Mutations in an antibody Fv designed against a Paenibacillus YugN-like protein

Target, a YugN-like family protein or possibly one domain of it: MIFENTGLDGIKSDLAYLDESAEKVGFVRWQWEYYRATYDYKIEDNNSEYFLRINTRALEGKLERPDTVLAIEAVYMGRATFPHGLEYESPIPSQVLSQANQKLNELKKLLEA

Starting Fv: VH: EVQLQQSGPELVKPGASVKMSCKASGYTFTSDYMHWVKQKPGQGLEWIGYILSGEGLIKYNEKFKGKATLTSDKSSSTAYMELSSLTSEDSAVYYCAREGEVIYWGQGTLVTVSA VL: DIVMTQSPATLSVTPGDRVSLSCRASQSITNSLHWYRQKSHESPRLLIKYVDTLVSGIPSRFSGSGSGSDFTLSINSVEPEDVGVYYCQNFNLASSTFGSGTKLEIK

Backbone model:
Amino acid sequence: MIFENTGLDGIKSDLAYLDESAEKVGFVRWQWEYYRATYDYKIEDNNSEYFLRINTRALEGKLERPDTVLAIEAVYMGRATFPHGLEYESPIPSQVLSQANQKLNELKKLLEA
Amino acid sequence: EVQLQQSGPELVKPGASVKMSCKASGYTFTSDYMHWVKQKPGQGLEWIGYILSGEGLIKYNEKFKGKATLTSDKSSSTAYMELSSLTSEDSAVYYCAREGEVIYWGQGTLVTVSA
Amino acid sequence: DIVMTQSPATLSVTPGDRVSLSCRASQSITNSLHWYRQKSHESPRLLIKYVDTLVSGIPSRFSGSGSGSDFTLSINSVEPEDVGVYYCQNFNLASSTFGSGTKLEIK
């Protein structure tokens, strides 16, 4: 599921503040590229696990400095699959979606402050 | 330097299908947007869709659902687009564009649909 | 879907002129607005990303501004090499749309 109209897409933040804000809300950062970072939030419902995922990109250079500026590219969610994958075709339960929207709103308020 | 090398020009008949490729060289990565863009002769750019490599997330422009099929092969760093049920309206240059550290464009694949 | 409207369709200028190219979105968008130049027989080239961030290697005479639904690409002093078609693009994960283009010509 792709989240539309979150108000997060294109928001700019430096790495240090984004990490602090995301951690405060409960996201965990992953980095698999020198210029990109992914922030995950796990939500559990009825023996299923869902990950709310935020992709970000450095506007210039690499994710080396706390003042590196990132832009939020994408917000989406997938259902966890065995052993370590995500799938995007299953419907998201309303309670999972509600919790995801709450966390996105919390993050947005911190990034706008 | 990173380059996107697209497959060569295609001359095809109406009703056929064509599959074109876009191979990245200079690095290998898994979670980047590979975009496909159509440009008819003398006209503007039209976005077809993207595939987020490694994640498997695909988004199509509604106009191209059922016309275009996007796939990728992580092991070869190659993205593919297949166009089905070709008509003269599909005659165009098709670009791939990859959002890596910077944006890289392929050279384009010319598709000509002719009876 | 978001429609990106560019104006003027064609702009004829003299080298050294200051020019502004307009891009309007059919609804308010965030900062996911990018500018490209396409020269004849070439692939598009990104000039400006996220409204106002100049891409490395692009001359400083290029700049971008705007917010909401109204965006501008400016060229402080046009050079002959700047001829081509300029496209704005709105991209987000839900959709991506190019504008209709502005052709920049030398008189």

The site spans target strands carrying K12, R36, R53, N55, R57, E73, A74 and Y76, bordered by loop residues including I2, E4, D9, E33 to Y35, L59, E60 and Y88. Numbering is sequential along each chain, rather than by an antibody scheme. All structures and outcomes here are model predictions, untested by experiment. Each mutant is made from the current lead and compared with it.

The first mutant combines VH E101W in CDR-H3 with VL L93V in CDR-L3. The starting Fv has no reliable pose, so neither old residue has known contacts. By the model, the mutant is less likely to bind. It does not settle on the target either, leaving no contacts to explain the drop.

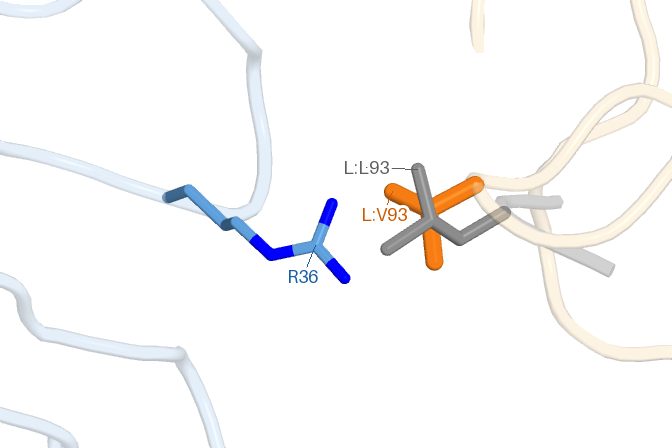
VL L93V near target R36, with the old binder laid onto the new pose; close-ups show the old side chain in gray, the new one in orange and target residues in blue. Throughout, dashed lines are the polar contacts of just the one model drawn; a bond that most other predictions lack is treated as absent in the text.

VL L93H changes the same leucine alone. The model finds this mutant far more likely to bind, and it becomes the lead. A defined pose appears, in which H93 hydrogen-bonds to target D9 through both backbone and side chain and rests against D9, E73 and A74. A polar ring that can donate a hydrogen bond probably suits this acidic patch better than leucine does.

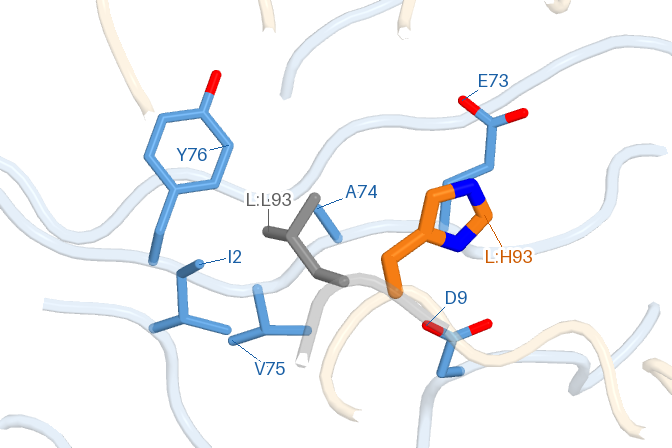
VL L93H with target I2, D9, E73, A74, V75 and Y76.

VH S31Q and Y33F both alter CDR-H1. The backbone of S31 bonds to target R36, while Y33 lies against target E73 and A74 and hydrogen-bonds to N55 and the A74 backbone. The pair is predicted to be much less likely to bind. Q31 keeps the backbone bond and reaches target W32, but F33 only packs against A74 and Y76. Losing the hydroxyl is a plausible cause, though the glutamine may contribute.

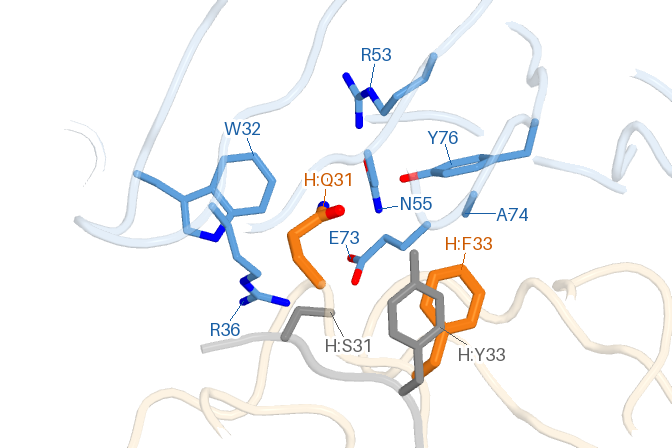
VH Y33F and S31Q with target W32, R36, R53, N55, E73, A74 and Y76.

VH Y33H comes with VL T30D, which replaces a CDR-L1 threonine that touches target D9 and G10 and bonds to the D9 backbone. Binding is far less likely, by the model, and no dependable pose remains. Histidine may be too short for the tyrosine's bonds, and aspartate may repel D9; the two effects cannot be separated.

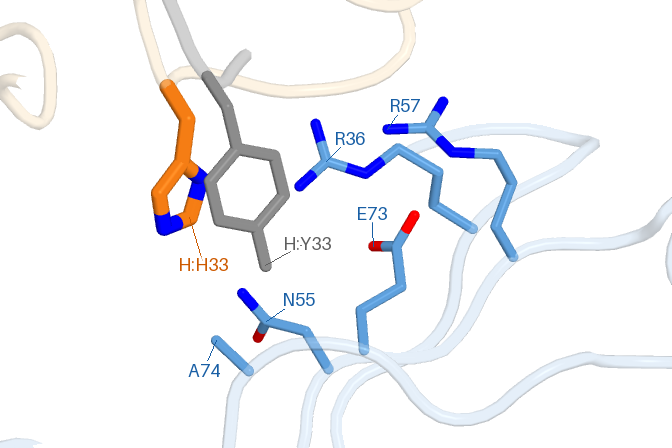
VH Y33H, laid onto the lead's pose, with target R36, N55, R57, E73 and A74.

VH Y33S is paired with VH L52S, at a CDR-H2 leucine that only grazes target R36, N55 and Y76. The model rates this mutant much less likely to bind and cannot place it with confidence. Serine keeps a hydroxyl at VH 33 but presumably lacks the reach and packing surface of the ring.

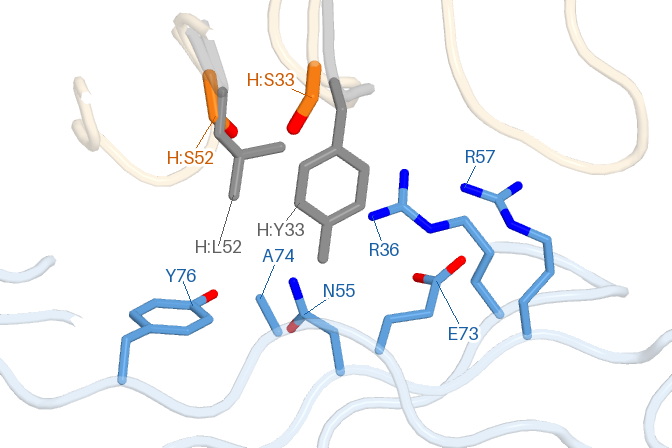
VH Y33S and L52S, laid onto the lead's pose, with target R36, N55, R57, E73, A74 and Y76.

VH Y33R replaces the tyrosine beside target N55, E73 and A74 with no accompanying mutation. It too is far less likely to bind in the model, and the pose is lost. Here the position alone is responsible. Arginine could pair with E73, but it probably fits poorly and brings positive charge close to target R36 and R57.

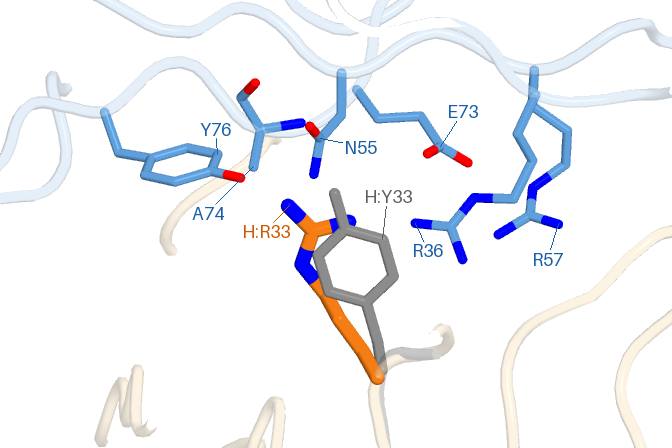
VH Y33R, laid onto the lead's pose, with target R36, N55, R57, E73, A74 and Y76.

VH F29S removes a CDR-H1 phenylalanine that makes no consistent target contact. The mutant is about as likely to bind, by the model, so the lead stands. S29 hydrogen-bonds to target E33, but VH T30 gives up its own bond to that residue. VH E99 also loses a salt bridge to target R57 as backbone bonds form nearby, so gains and losses seem to cancel.

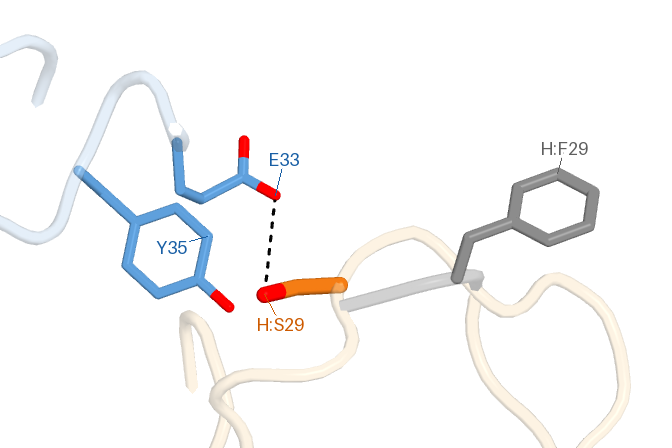
VH F29S with target E33 and Y35.

VH L57W and VL Y50V change the second CDR of each chain. L57 sits against target I2, Y76 and Y88; Y50 lies along target K12, L59 and A71, with a backbone bond to K12. The model makes the mutant far less likely to bind. The Fv adopts another pose, with W57 against target V28, D40, Y41, K42 and F51, and V50 against E87. Crowding by tryptophan or the loss of the tyrosine ring could each have disrupted the original fit.

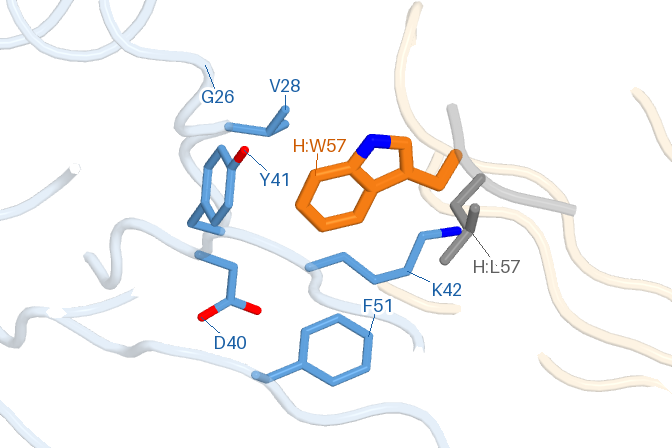
VH L57W, with the old binder laid onto the new pose, beside target G26, V28, D40, Y41, K42 and F51.

VH F29S returns alongside VL T53Y, at a CDR-L2 threonine that touches target E60. This mutant is more likely to bind, by the model, and both mutations enter the lead. S29 again bonds to target E33, while Y53 covers L59 and E60 and hydrogen-bonds to E60. Since F29S alone was neutral, the tyrosine's broader packing probably supplies the gain.

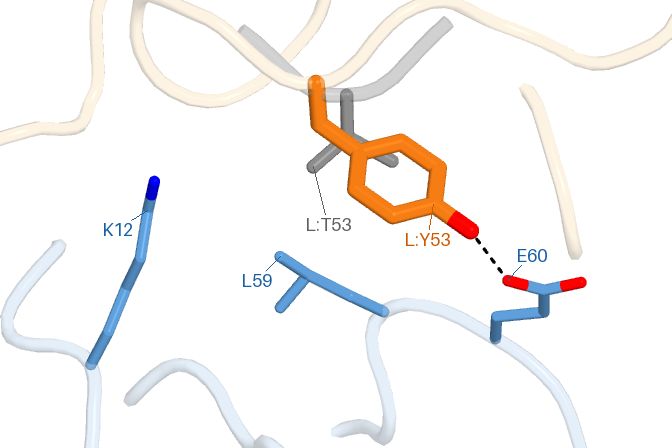
VL T53Y with target K12, L59 and E60.

VH L57I reshapes the side chain against target I2, Y76 and Y88, and VL Y53F removes the hydroxyl bonded to target E60. The predicted likelihood of binding is essentially unchanged, and neither is kept. I57 has the same partners as leucine, and F53 still covers L59 and E60. This suggests that the ring matters more than the hydroxyl at VL 53.

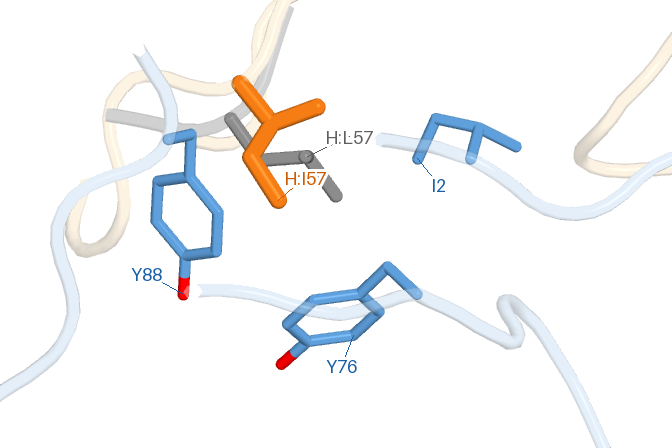
VH L57I with target I2, Y76 and Y88.

VH L57V shortens the leucine on that same hydrophobic patch. By the model, it is much less likely to bind. Valine still touches target I2, Y76 and Y88, yet VL T30 and N31 lose their packing against target D9, G10 and K12. The local contacts do not explain so large a drop; perhaps the smaller side chain lets the whole Fv shift.

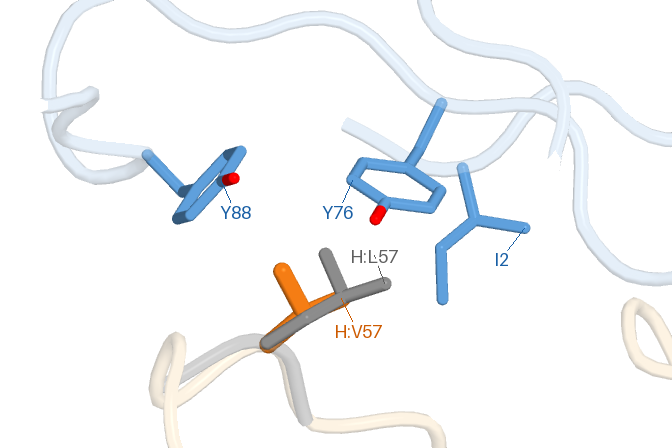
VH L57V with target I2, Y76 and Y88.

VH Y50F alters a tyrosine that brushes target I2 and A74, and VH E99A removes a CDR-H3 glutamate that forms a salt bridge with target R57 but lies near the like-charged E73. The mutant is far less likely to bind, the model predicts, and has no settled pose. Removing an acid from this arginine-rich area is the likelier cause, though Y50F is not tested alone.

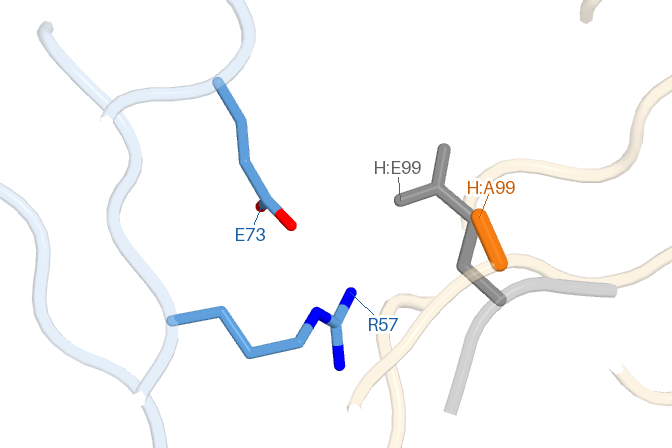
VH E99A, laid onto the lead's pose, with target R57 and E73.

VL H93Y replaces the histidine that bonds to target D9 and rests on E73 and A74. The model judges it less likely to bind. Tyrosine keeps that packing and hydrogen-bonds to E73, but the bonds to D9 disappear, as does CDR-L1 packing on target G10 and K12. The shorter histidine seems better placed to hold D9.

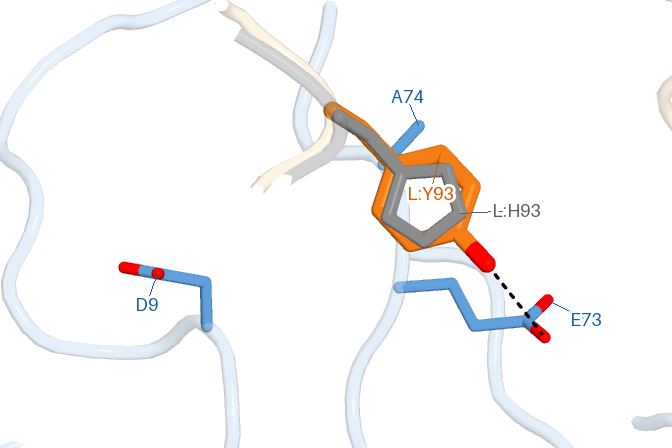
VL H93Y with target D9, E73 and A74.

VH E99D shortens the acid paired with target R57, while VL F91Y adds a hydroxyl to a ring in marginal contact with target D9. Together they are more likely to bind, by the model, and both join the lead. D99 forms salt bridges with both R36 and R57, though it stays near E73. In CDR-H1, VH Y27 gains a bond to target E33, and VH D32 gains one to Y35 while losing its bridge to R57. Y91 still hardly reaches D9, so the contacts point toward the aspartate, but no mutant isolates it.

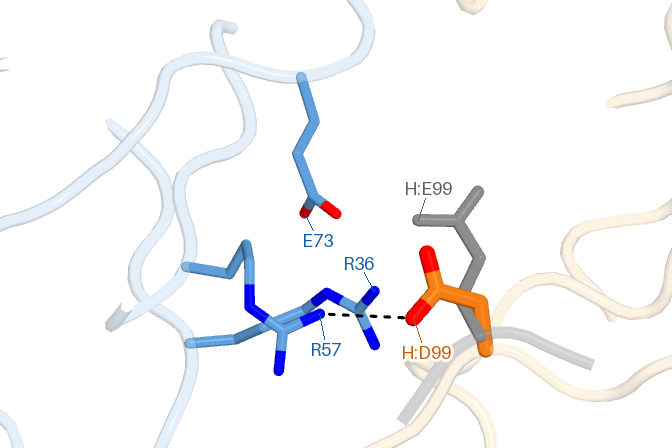
VH E99D with target R36, R57 and E73.

VH Y33D is combined with VH K59P. Y33 now packs on target R36 as well as E73 and A74, and K59 touches target I2 and forms a salt bridge with E4. The model finds this mutant less likely to bind, and it is set aside. D33 pairs with R36 and R57, but sits near E73 and lacks the tyrosine's packing and bonds to N55 and A74. P59 keeps the I2 contact but loses E4. The new salt bridges apparently do not make up for these losses.

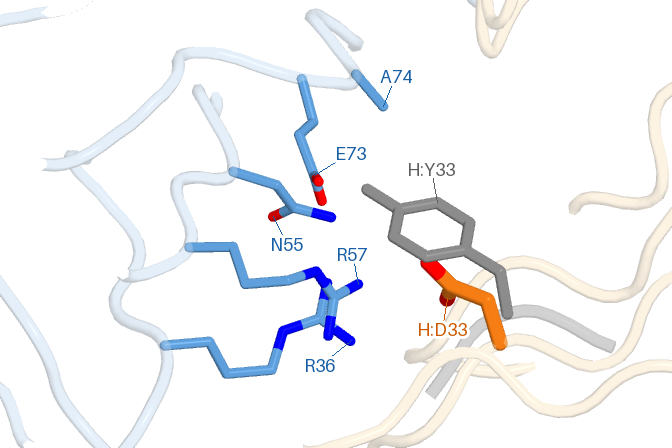
VH Y33D with target R36, N55, R57, E73 and A74.

The best design carries VH F29S and E99D with VL T53Y, F91Y and L93H. It has a confidently predicted interface and, by the model, is far more likely to bind than the starting Fv.

Final Fv: VH: EVQLQQSGPELVKPGASVKMSCKASGYTSTSDYMHWVKQKPGQGLEWIGYILSGEGLIKYNEKFKGKATLTSDKSSSTAYMELSSLTSEDSAVYYCARDGEVIYWGQGTLVTVSA VL: DIVMTQSPATLSVTPGDRVSLSCRASQSITNSLHWYRQKSHESPRLLIKYVDYLVSGIPSRFSGSGSGSDFTLSINSVEPEDVGVYYCQNYNHASSTFGSGTKLEIK

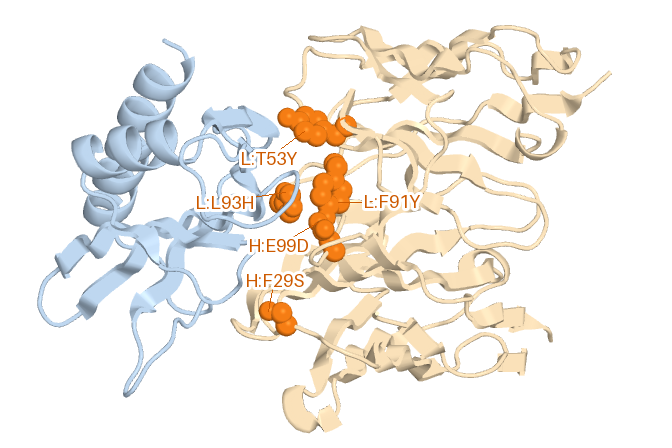
The final complex, with the target in pale blue, the binder in pale orange and side chains that differ from the start as orange spheres.

For this target, the predictions favor histidine at VL 93 to hold target D9, and tyrosine at VH 33 to combine packing with bonds to target N55 and A74. They favor an acid at VH 99 facing target R36 and R57, probably aspartate, leucine or isoleucine at VH 57 against target I2, Y76 and Y88, and an aromatic ring at VL 53 over target L59 and E60. Serine at VH 29 is tolerated, with no clear benefit alone.

The predictions argue against arginine at VH 33, valine at VH 57 and tyrosine at VL 93; every other replacement of VH Y33 also belongs to a mutant that fares worse. VL T30 and Y50, along the target's D9 to K12 stretch, and VH K59, paired with target E4, are sensible to keep, although the evidence for them comes only from their contacts and from paired mutations.